# Refining a minibinder against a DUF2750 protein

The target was a DUF2750 domain-containing protein from Alteromonadaceae, and the sequence used may represent just one domain of it.

Target sequence: MATAIPTDVETLIENIRIEQFWWDGVQIKIPFHCVYACIPNPVADEWKLINGVKVPLIRVDKYLIPLWDPFHQNMSEMPKLAVVISHHKGNQFGLFAYPADHIDEHIMLSYDEWFETQSSFQ

The starting design was an 89-residue helical minibinder: SRTLEEKAEILVDLAIESAGGIQKKRIEFYTNVFEKLAKANSPDSIELLELSLEIFKERLKKDPNSPVIKQFIDNIEYLLDKVESGAYN

The site ran from the target's N-terminal loop (Ala4, Ile5, Pro6), along a helix bearing hydrophobic Val9, Leu12 and Ile13 and acidic Asp8, Glu10 and Glu14, to a region around Phe32, His33 and Tyr36. Binding was never measured: all structures and outcomes here came from prediction.

Each candidate was built on the baseline, the best design up to that point, and compared with it. Below, target residues are labelled as such, and all others belong to the binder.

## The target's N-terminal patch and nearby backbone

Candidate 1 combined Phe29→Tyr in helix 2 with Leu48→Phe in helix 3, and the modelled interaction got stronger. Leu48 had packed against target Ile5, whereas the larger ring also reached target Ile13, plausibly covering more hydrophobic surface. Position 29 went from grazing target Leu12 to resting against target Phe32. Both changes entered the baseline.

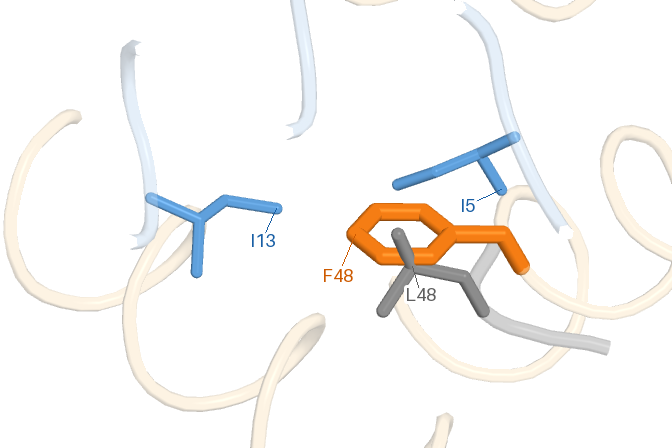
Leu48→Phe beside target Ile5 and Ile13, with the old side chain in gray, the new one in orange and target residues in blue. The close-ups each come from a single predicted structure, whose polar contacts are dashed; the text goes by what most predictions agree on, which may be fewer bonds.

Candidate 2 made Arg26→Lys and Val33→Thr in helix 2, leaving the modelled interaction about as strong as before. Lysine kept arginine's hydrogen bonds to the backbone of target Phe32 and Val35. Threonine, shaped much like valine, still packed against target Val9 and Leu12. The baseline was retained.

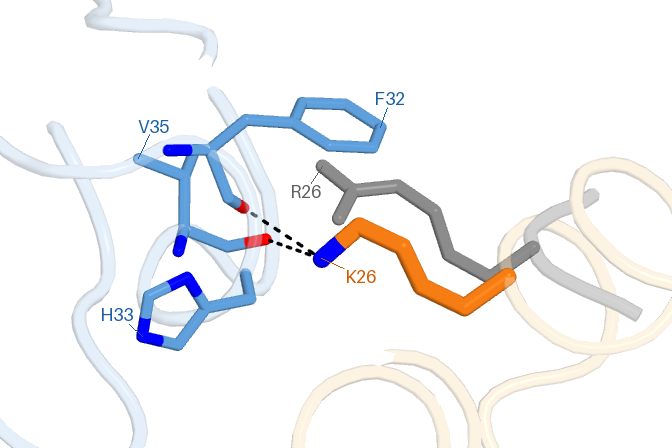
Arg26→Lys with target Phe32, His33 and Val35.

Asp44→Ile in helix 3, candidate 3, made no real difference to the modelled interaction. Either residue lay against target Ala4, so extra hydrophobicity apparently had little to offer there. The change was not kept.

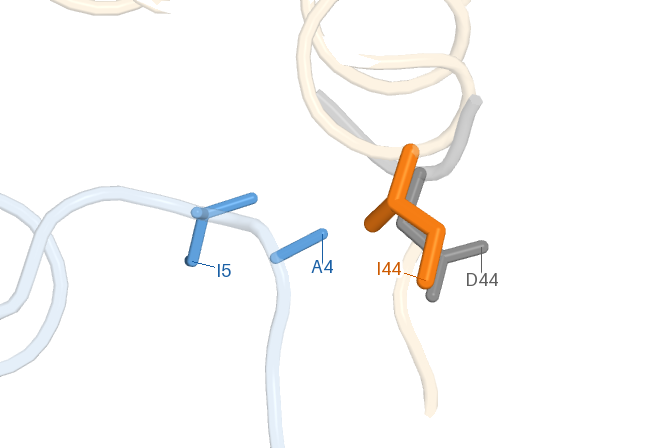
Asp44→Ile near target Ala4 and Ile5.

## Helix 1, the adjoining loop and their neighbours

With Leu4→Ile and Ser18→Glu in helix 1, candidate 4, the modelled interaction became much weaker. Leu4 had hardly reached target Ile5, while Ser18 had sat against target His33. A long, charged glutamate may have fitted poorly there, but no reliable pose emerged to show it.

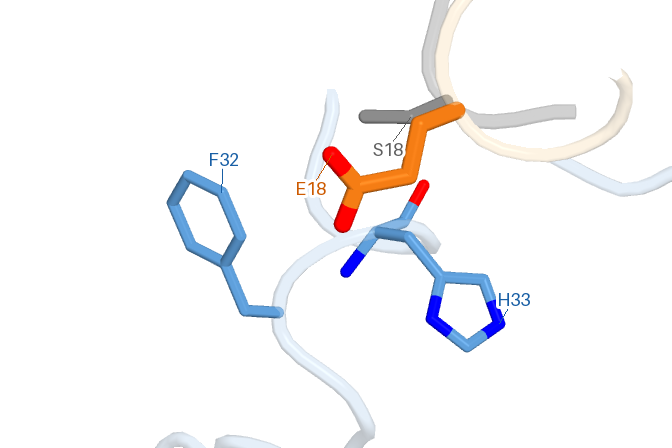
Ser18→Glu near target Phe32 and His33.

Candidate 5 paired Leu11→Val in helix 1 with Ala40→Asn in helix 2 and weakened the modelled interaction. Val11 packed against target Leu12 and Ile13, more contact than leucine had made, and Asn40 remained on target Pro6. However, Tyr29 left target Phe32, and a polar amide may have suited the proline ring less well than alanine's methyl group.

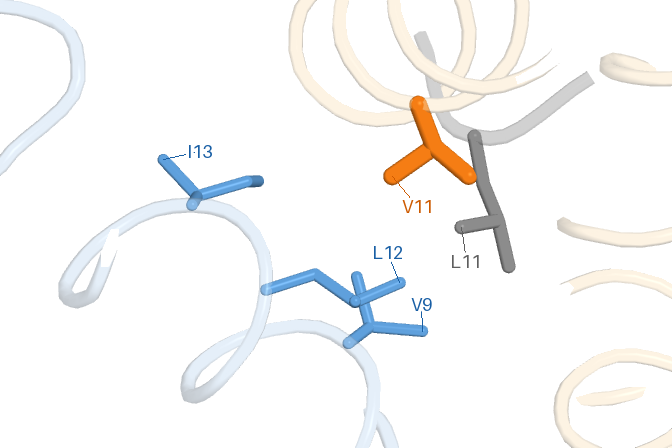
Leu11→Val beside target Val9, Leu12 and Ile13.

Candidate 6 carried Gln23→Asp, in the loop after helix 1, and Asp44→Phe. Its modelled interaction was weaker. The two positions still touched target Tyr36 and Ala4, respectively, so the contacts offered no clear explanation.

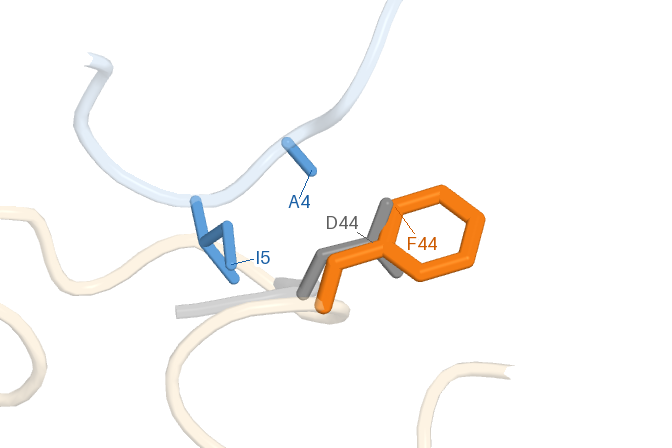
Asp44→Phe near target Ala4 and Ile5.

Ser18→Asn and Val33→Ala, in candidate 7, weakened the modelled interaction sharply. Asn18 gained a hydrogen bond to target His33, but Leu14 lost its packing there. Alanine also scarcely reached target Val9 and Leu12, where valine had packed. The lost hydrophobic contact may have outweighed the new bond.

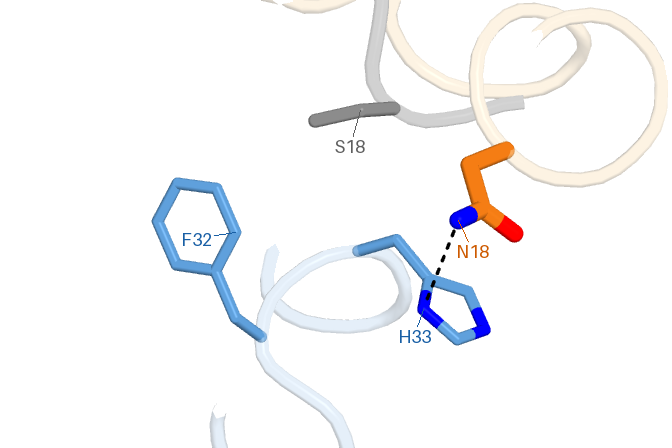
Ser18→Asn with target Phe32 and His33.

For candidate 8, Lys7→Thr in helix 1 and Gly21→Val in the loop, the modelled interaction was far weaker. The complex could not be placed with confidence. Lys7 had formed a salt bridge with target Glu10 and packed against target Ile13, a dual role that short, neutral threonine could hardly fill. Valine might also have strained the loop where glycine skimmed target Tyr36 and Phe93.

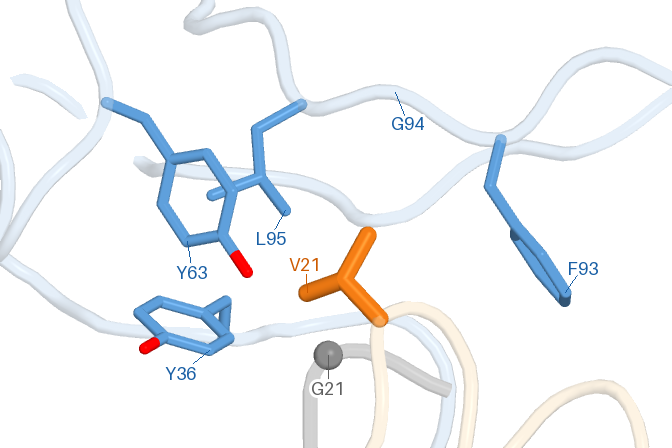
Gly21→Val near target Tyr36, Tyr63 and Phe93.

Candidate 9 put Val33→Ala together with Lys36→Gln in helix 2, and the modelled interaction lost much of its strength. No dependable binding arrangement was found. The changes removed both the charge that had paired with target Asp8 and some of the bulk that had met target Val9 and Leu12, and either loss could have mattered. The baseline was still candidate 1.

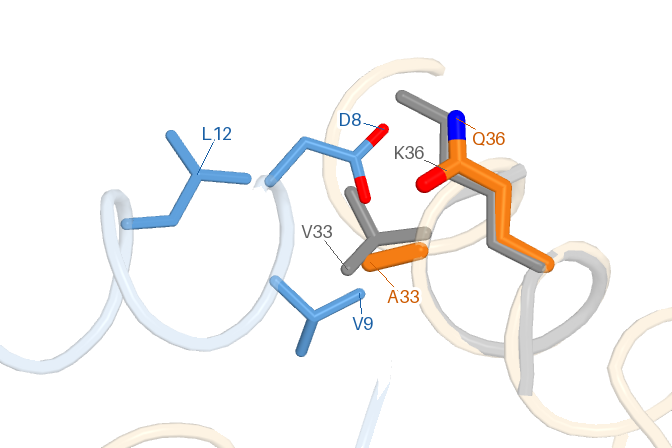
Lys36→Gln and Val33→Ala with target Asp8, Val9 and Leu12, the variant laid onto the earlier design's pose.

## The loop and the three helical faces

Candidate 10 joined Gly20→Gln in the loop to Arg26→Lys, strengthening the modelled interaction. Glycine had only brushed target Phe93, whereas glutamine packed against both target His88 and Phe93. Lys26 preserved the backbone hydrogen bonds. The added surface at position 20 was a plausible cause, though that change was never tested alone. This pair was carried into the new baseline.

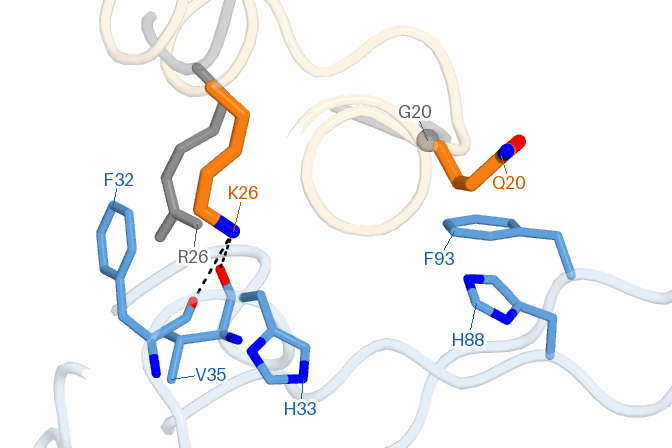
Arg26→Lys and Gly20→Gln with target Phe32, Val35, His88 and Phe93.

Phe48→Leu, candidate 11, restored the starting residue, and the modelled interaction got weaker. Leucine held on to target Ile5 but lost target Ile13, and Leu37 also came away from target Ile5. Ser45 regained a hydrogen bond to the backbone of target Ala4, apparently too little to compensate. This single change isolated the value of phenylalanine, which stayed.

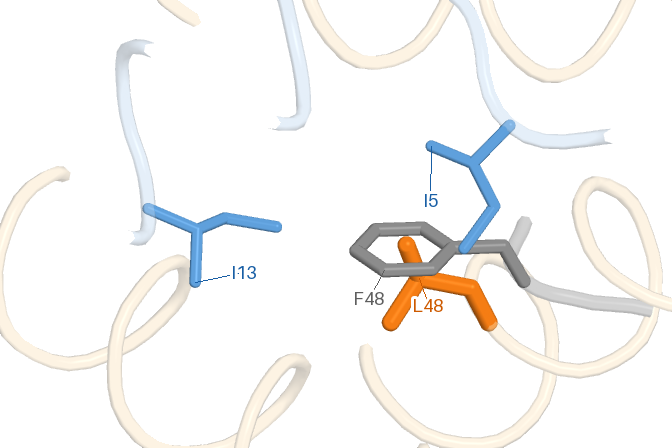
Phe48→Leu beside target Ile5 and Ile13.

Candidate 12 introduced Lys7→Glu and Leu14→Phe in helix 1. The modelled interaction weakened greatly. The salt bridge to target Glu10 vanished, and Glu7 lay near the like charge of target Glu14. Phe14 added target Ile16, Tyr111 and Phe115 to its contact with target His33, but the binder shifted, taking Val33 off target Val9 and Leu12. Charge repulsion, added bulk or both could have displaced it.

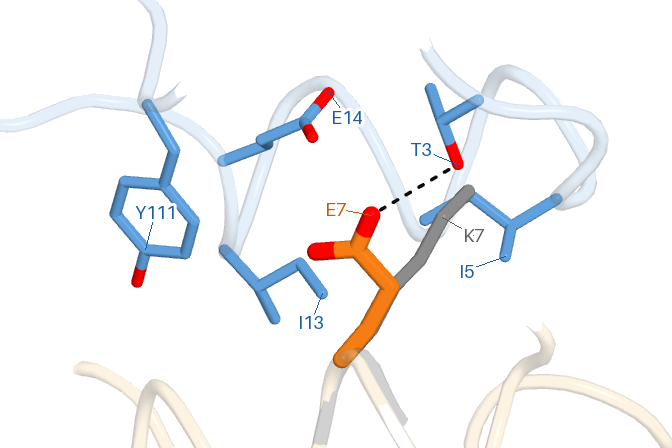
Lys7→Glu with target Ile5, Ile13 and Glu14, the old binder laid onto the new pose.

Val33→Phe with Asp44→Tyr, candidate 13, gave a much weaker modelled interaction. Phe33 extended to target Ile13, and Tyr44 traded target Ala4 for target Ile5 and Ile13. The binder moved, with Lys7 switching its salt bridge from target Glu10 to Glu14. The rings may have been too large for the earlier fit.

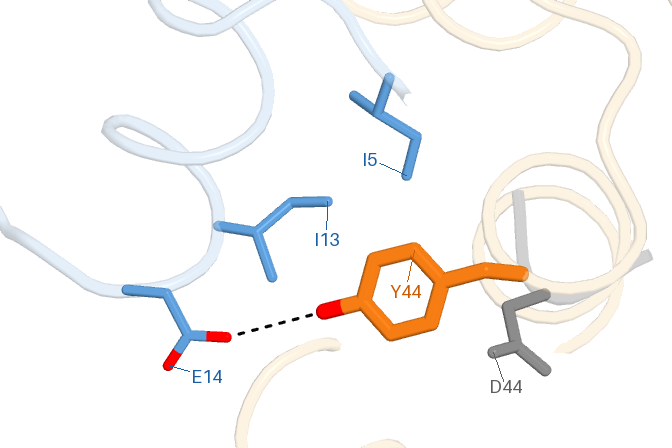
Asp44→Tyr with target Ile5, Ile13 and Glu14, the old binder laid onto the new pose.

In candidate 14, Ser18→Gly and Tyr29→Phe made the modelled interaction weaker. Phe29 kept target Phe32 and added target Leu12, while Gly18 largely lost touch with target His33. Glycine also tends to destabilize helices, although the two effects could not be separated.

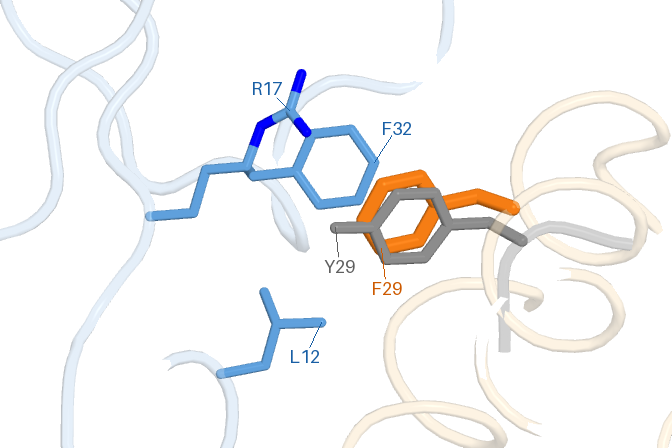
Tyr29→Phe with target Leu12, Arg17 and Phe32.

## Around target His33, Tyr36 and Val9

Candidate 15 tested Ser18→Leu and Gln23→Lys, and the modelled interaction came out far weaker. The prediction settled on no trustworthy pose. Extra bulk beside target His33 or a new charge beside target Tyr36 might have been responsible.

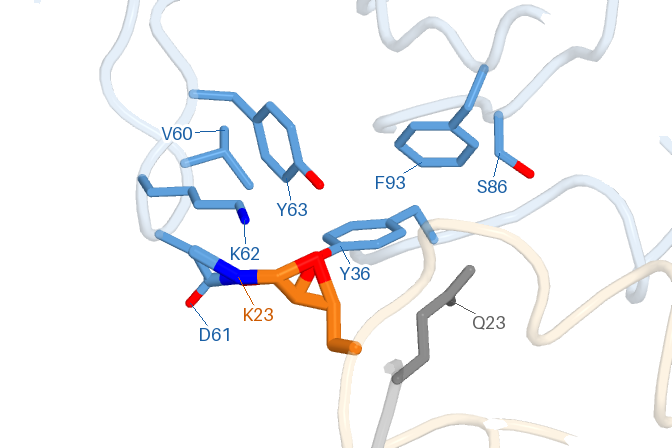
Gln23→Lys near target Tyr36, Asp61, Lys62 and Tyr63.

After Ser18→Thr and, in helix 2, Leu37→Met, the modelled interaction of candidate 16 was weaker. Thr18 touched target Phe32 as well as His33, and Met37 added target Pro6 to Ile5 and Val9. These broader contacts did not account for the decline. Candidate 10 remained the baseline.

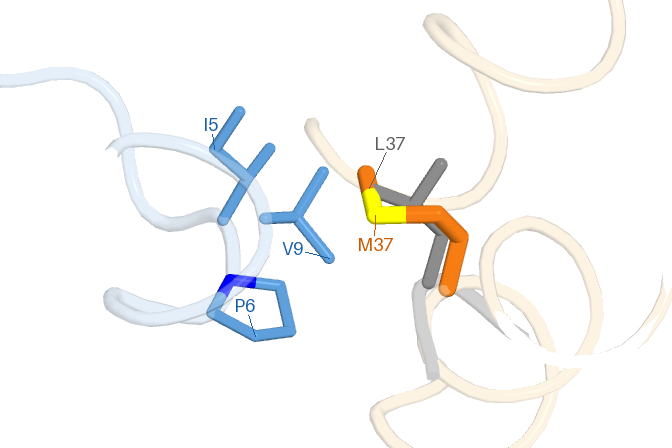
Leu37→Met with target Ile5, Pro6 and Val9.

Candidate 17 made only Gln23→Asn, and the modelled interaction grew stronger. Glutamine had hydrogen-bonded to the backbone of target Tyr36 in the starting design, but merely packed against that residue in the baseline. Asparagine did both, suggesting that the shorter side chain positioned its amide better. It became part of the baseline.

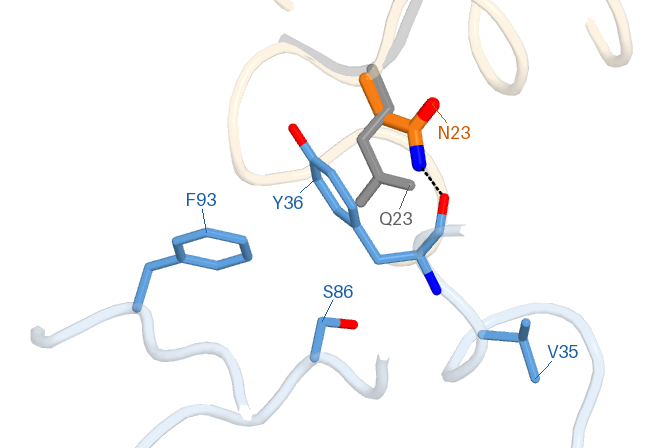
Gln23→Asn with target Val35, Tyr36, Ser86 and Phe93.

Asn23→Trp, candidate 18, left the modelled interaction much weaker. The ring spread over target Val35, Tyr36 and Ala37, but the backbone hydrogen bond was gone. A well-placed polar group seemed to count for more here than surface area.

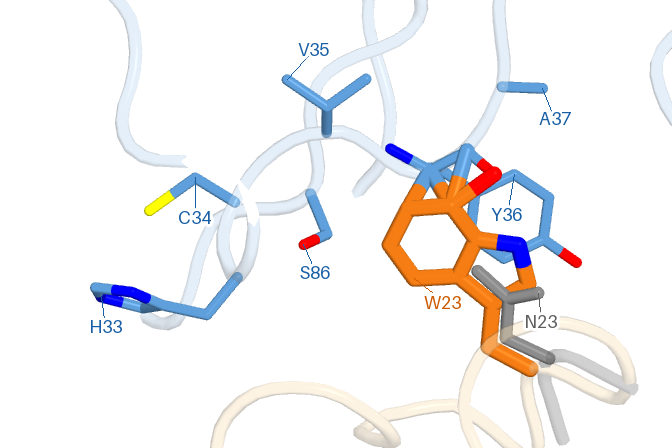
Asn23→Trp with target Val35, Tyr36 and Ala37.

Candidate 19 brought together Lys26→Tyr and Val33→Phe, and the modelled interaction weakened substantially. Tyr26 maintained the backbone hydrogen bonds to target Phe32 and Val35. Phe33 reached target Asp8 as well as Val9 and Leu12, while Lys36 lost its packing on target Val9. Crowding was possible, but the contacts did not single out a cause.

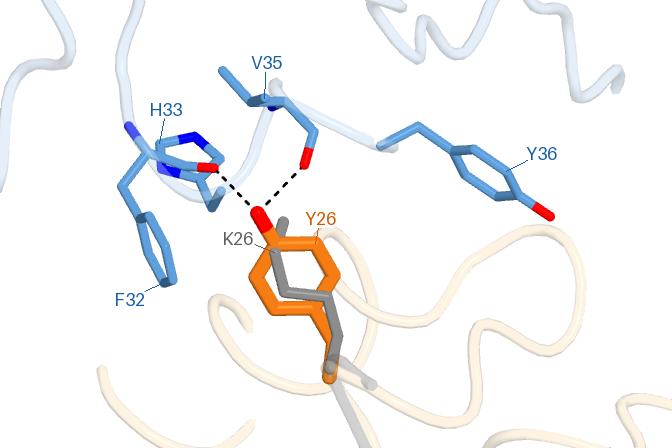
Lys26→Tyr with target Phe32, His33, Val35 and Tyr36.

## The complete interface

The best design was candidate 17, carrying Gly20→Gln, Gln23→Asn, Arg26→Lys, Phe29→Tyr and Leu48→Phe. Its interface was confidently predicted, and its modelled interaction was far stronger than that of the start.

Final sequence: SRTLEEKAEILVDLAIESAQGINKKKIEYYTNVFEKLAKANSPDSIEFLELSLEIFKERLKKDPNSPVIKQFIDNIEYLLDKVESGAYN

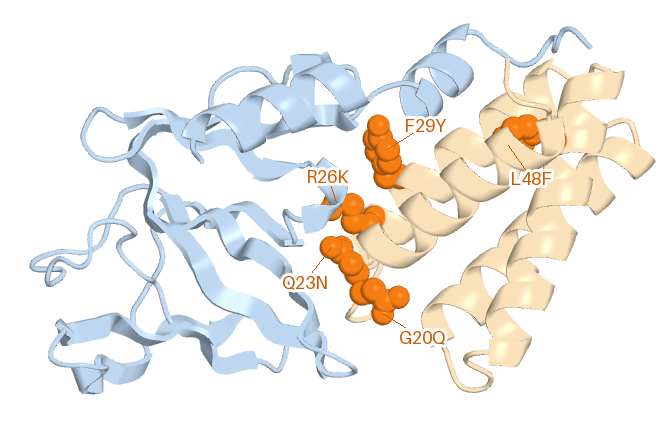
The whole final complex, with the target in pale blue, the binder in pale orange and side chains that differ from the start as orange spheres.

## What this target wants from a binder

The predictions favored close hydrophobic coverage of target Ile5, Val9, Leu12 and Ile13, supplied by Ile10, Val33, Leu37 and especially the ring of Phe48. Position 33 appeared to need a valine-sized residue: threonine was tolerated, while every pair containing alanine or phenylalanine fared much worse. Around this patch, the best design placed positive Arg2, Lys7 and Lys36 against target Glu14, Glu10 and Asp8.

Across the rest of the site, the predictions favored a short amide at position 23 for the backbone of target Tyr36, and lysine or arginine at 26 for the backbone of target Phe32 and Val35. Gln20 against target His88 and Phe93, and Tyr29 against target Phe32, belonged to improving pairs. Serine seemed the safest choice at 18, beside target His33, although every replacement came with a second change.

The predictions argued against tryptophan at 23 and, less directly, against losing the positive charge at 7 or 36 or placing aromatic rings at 33 or 44. Additional contacts often accompanied weaker modelled binding, so a side chain's fit and its effect on existing contacts appeared to matter more than how much it touched.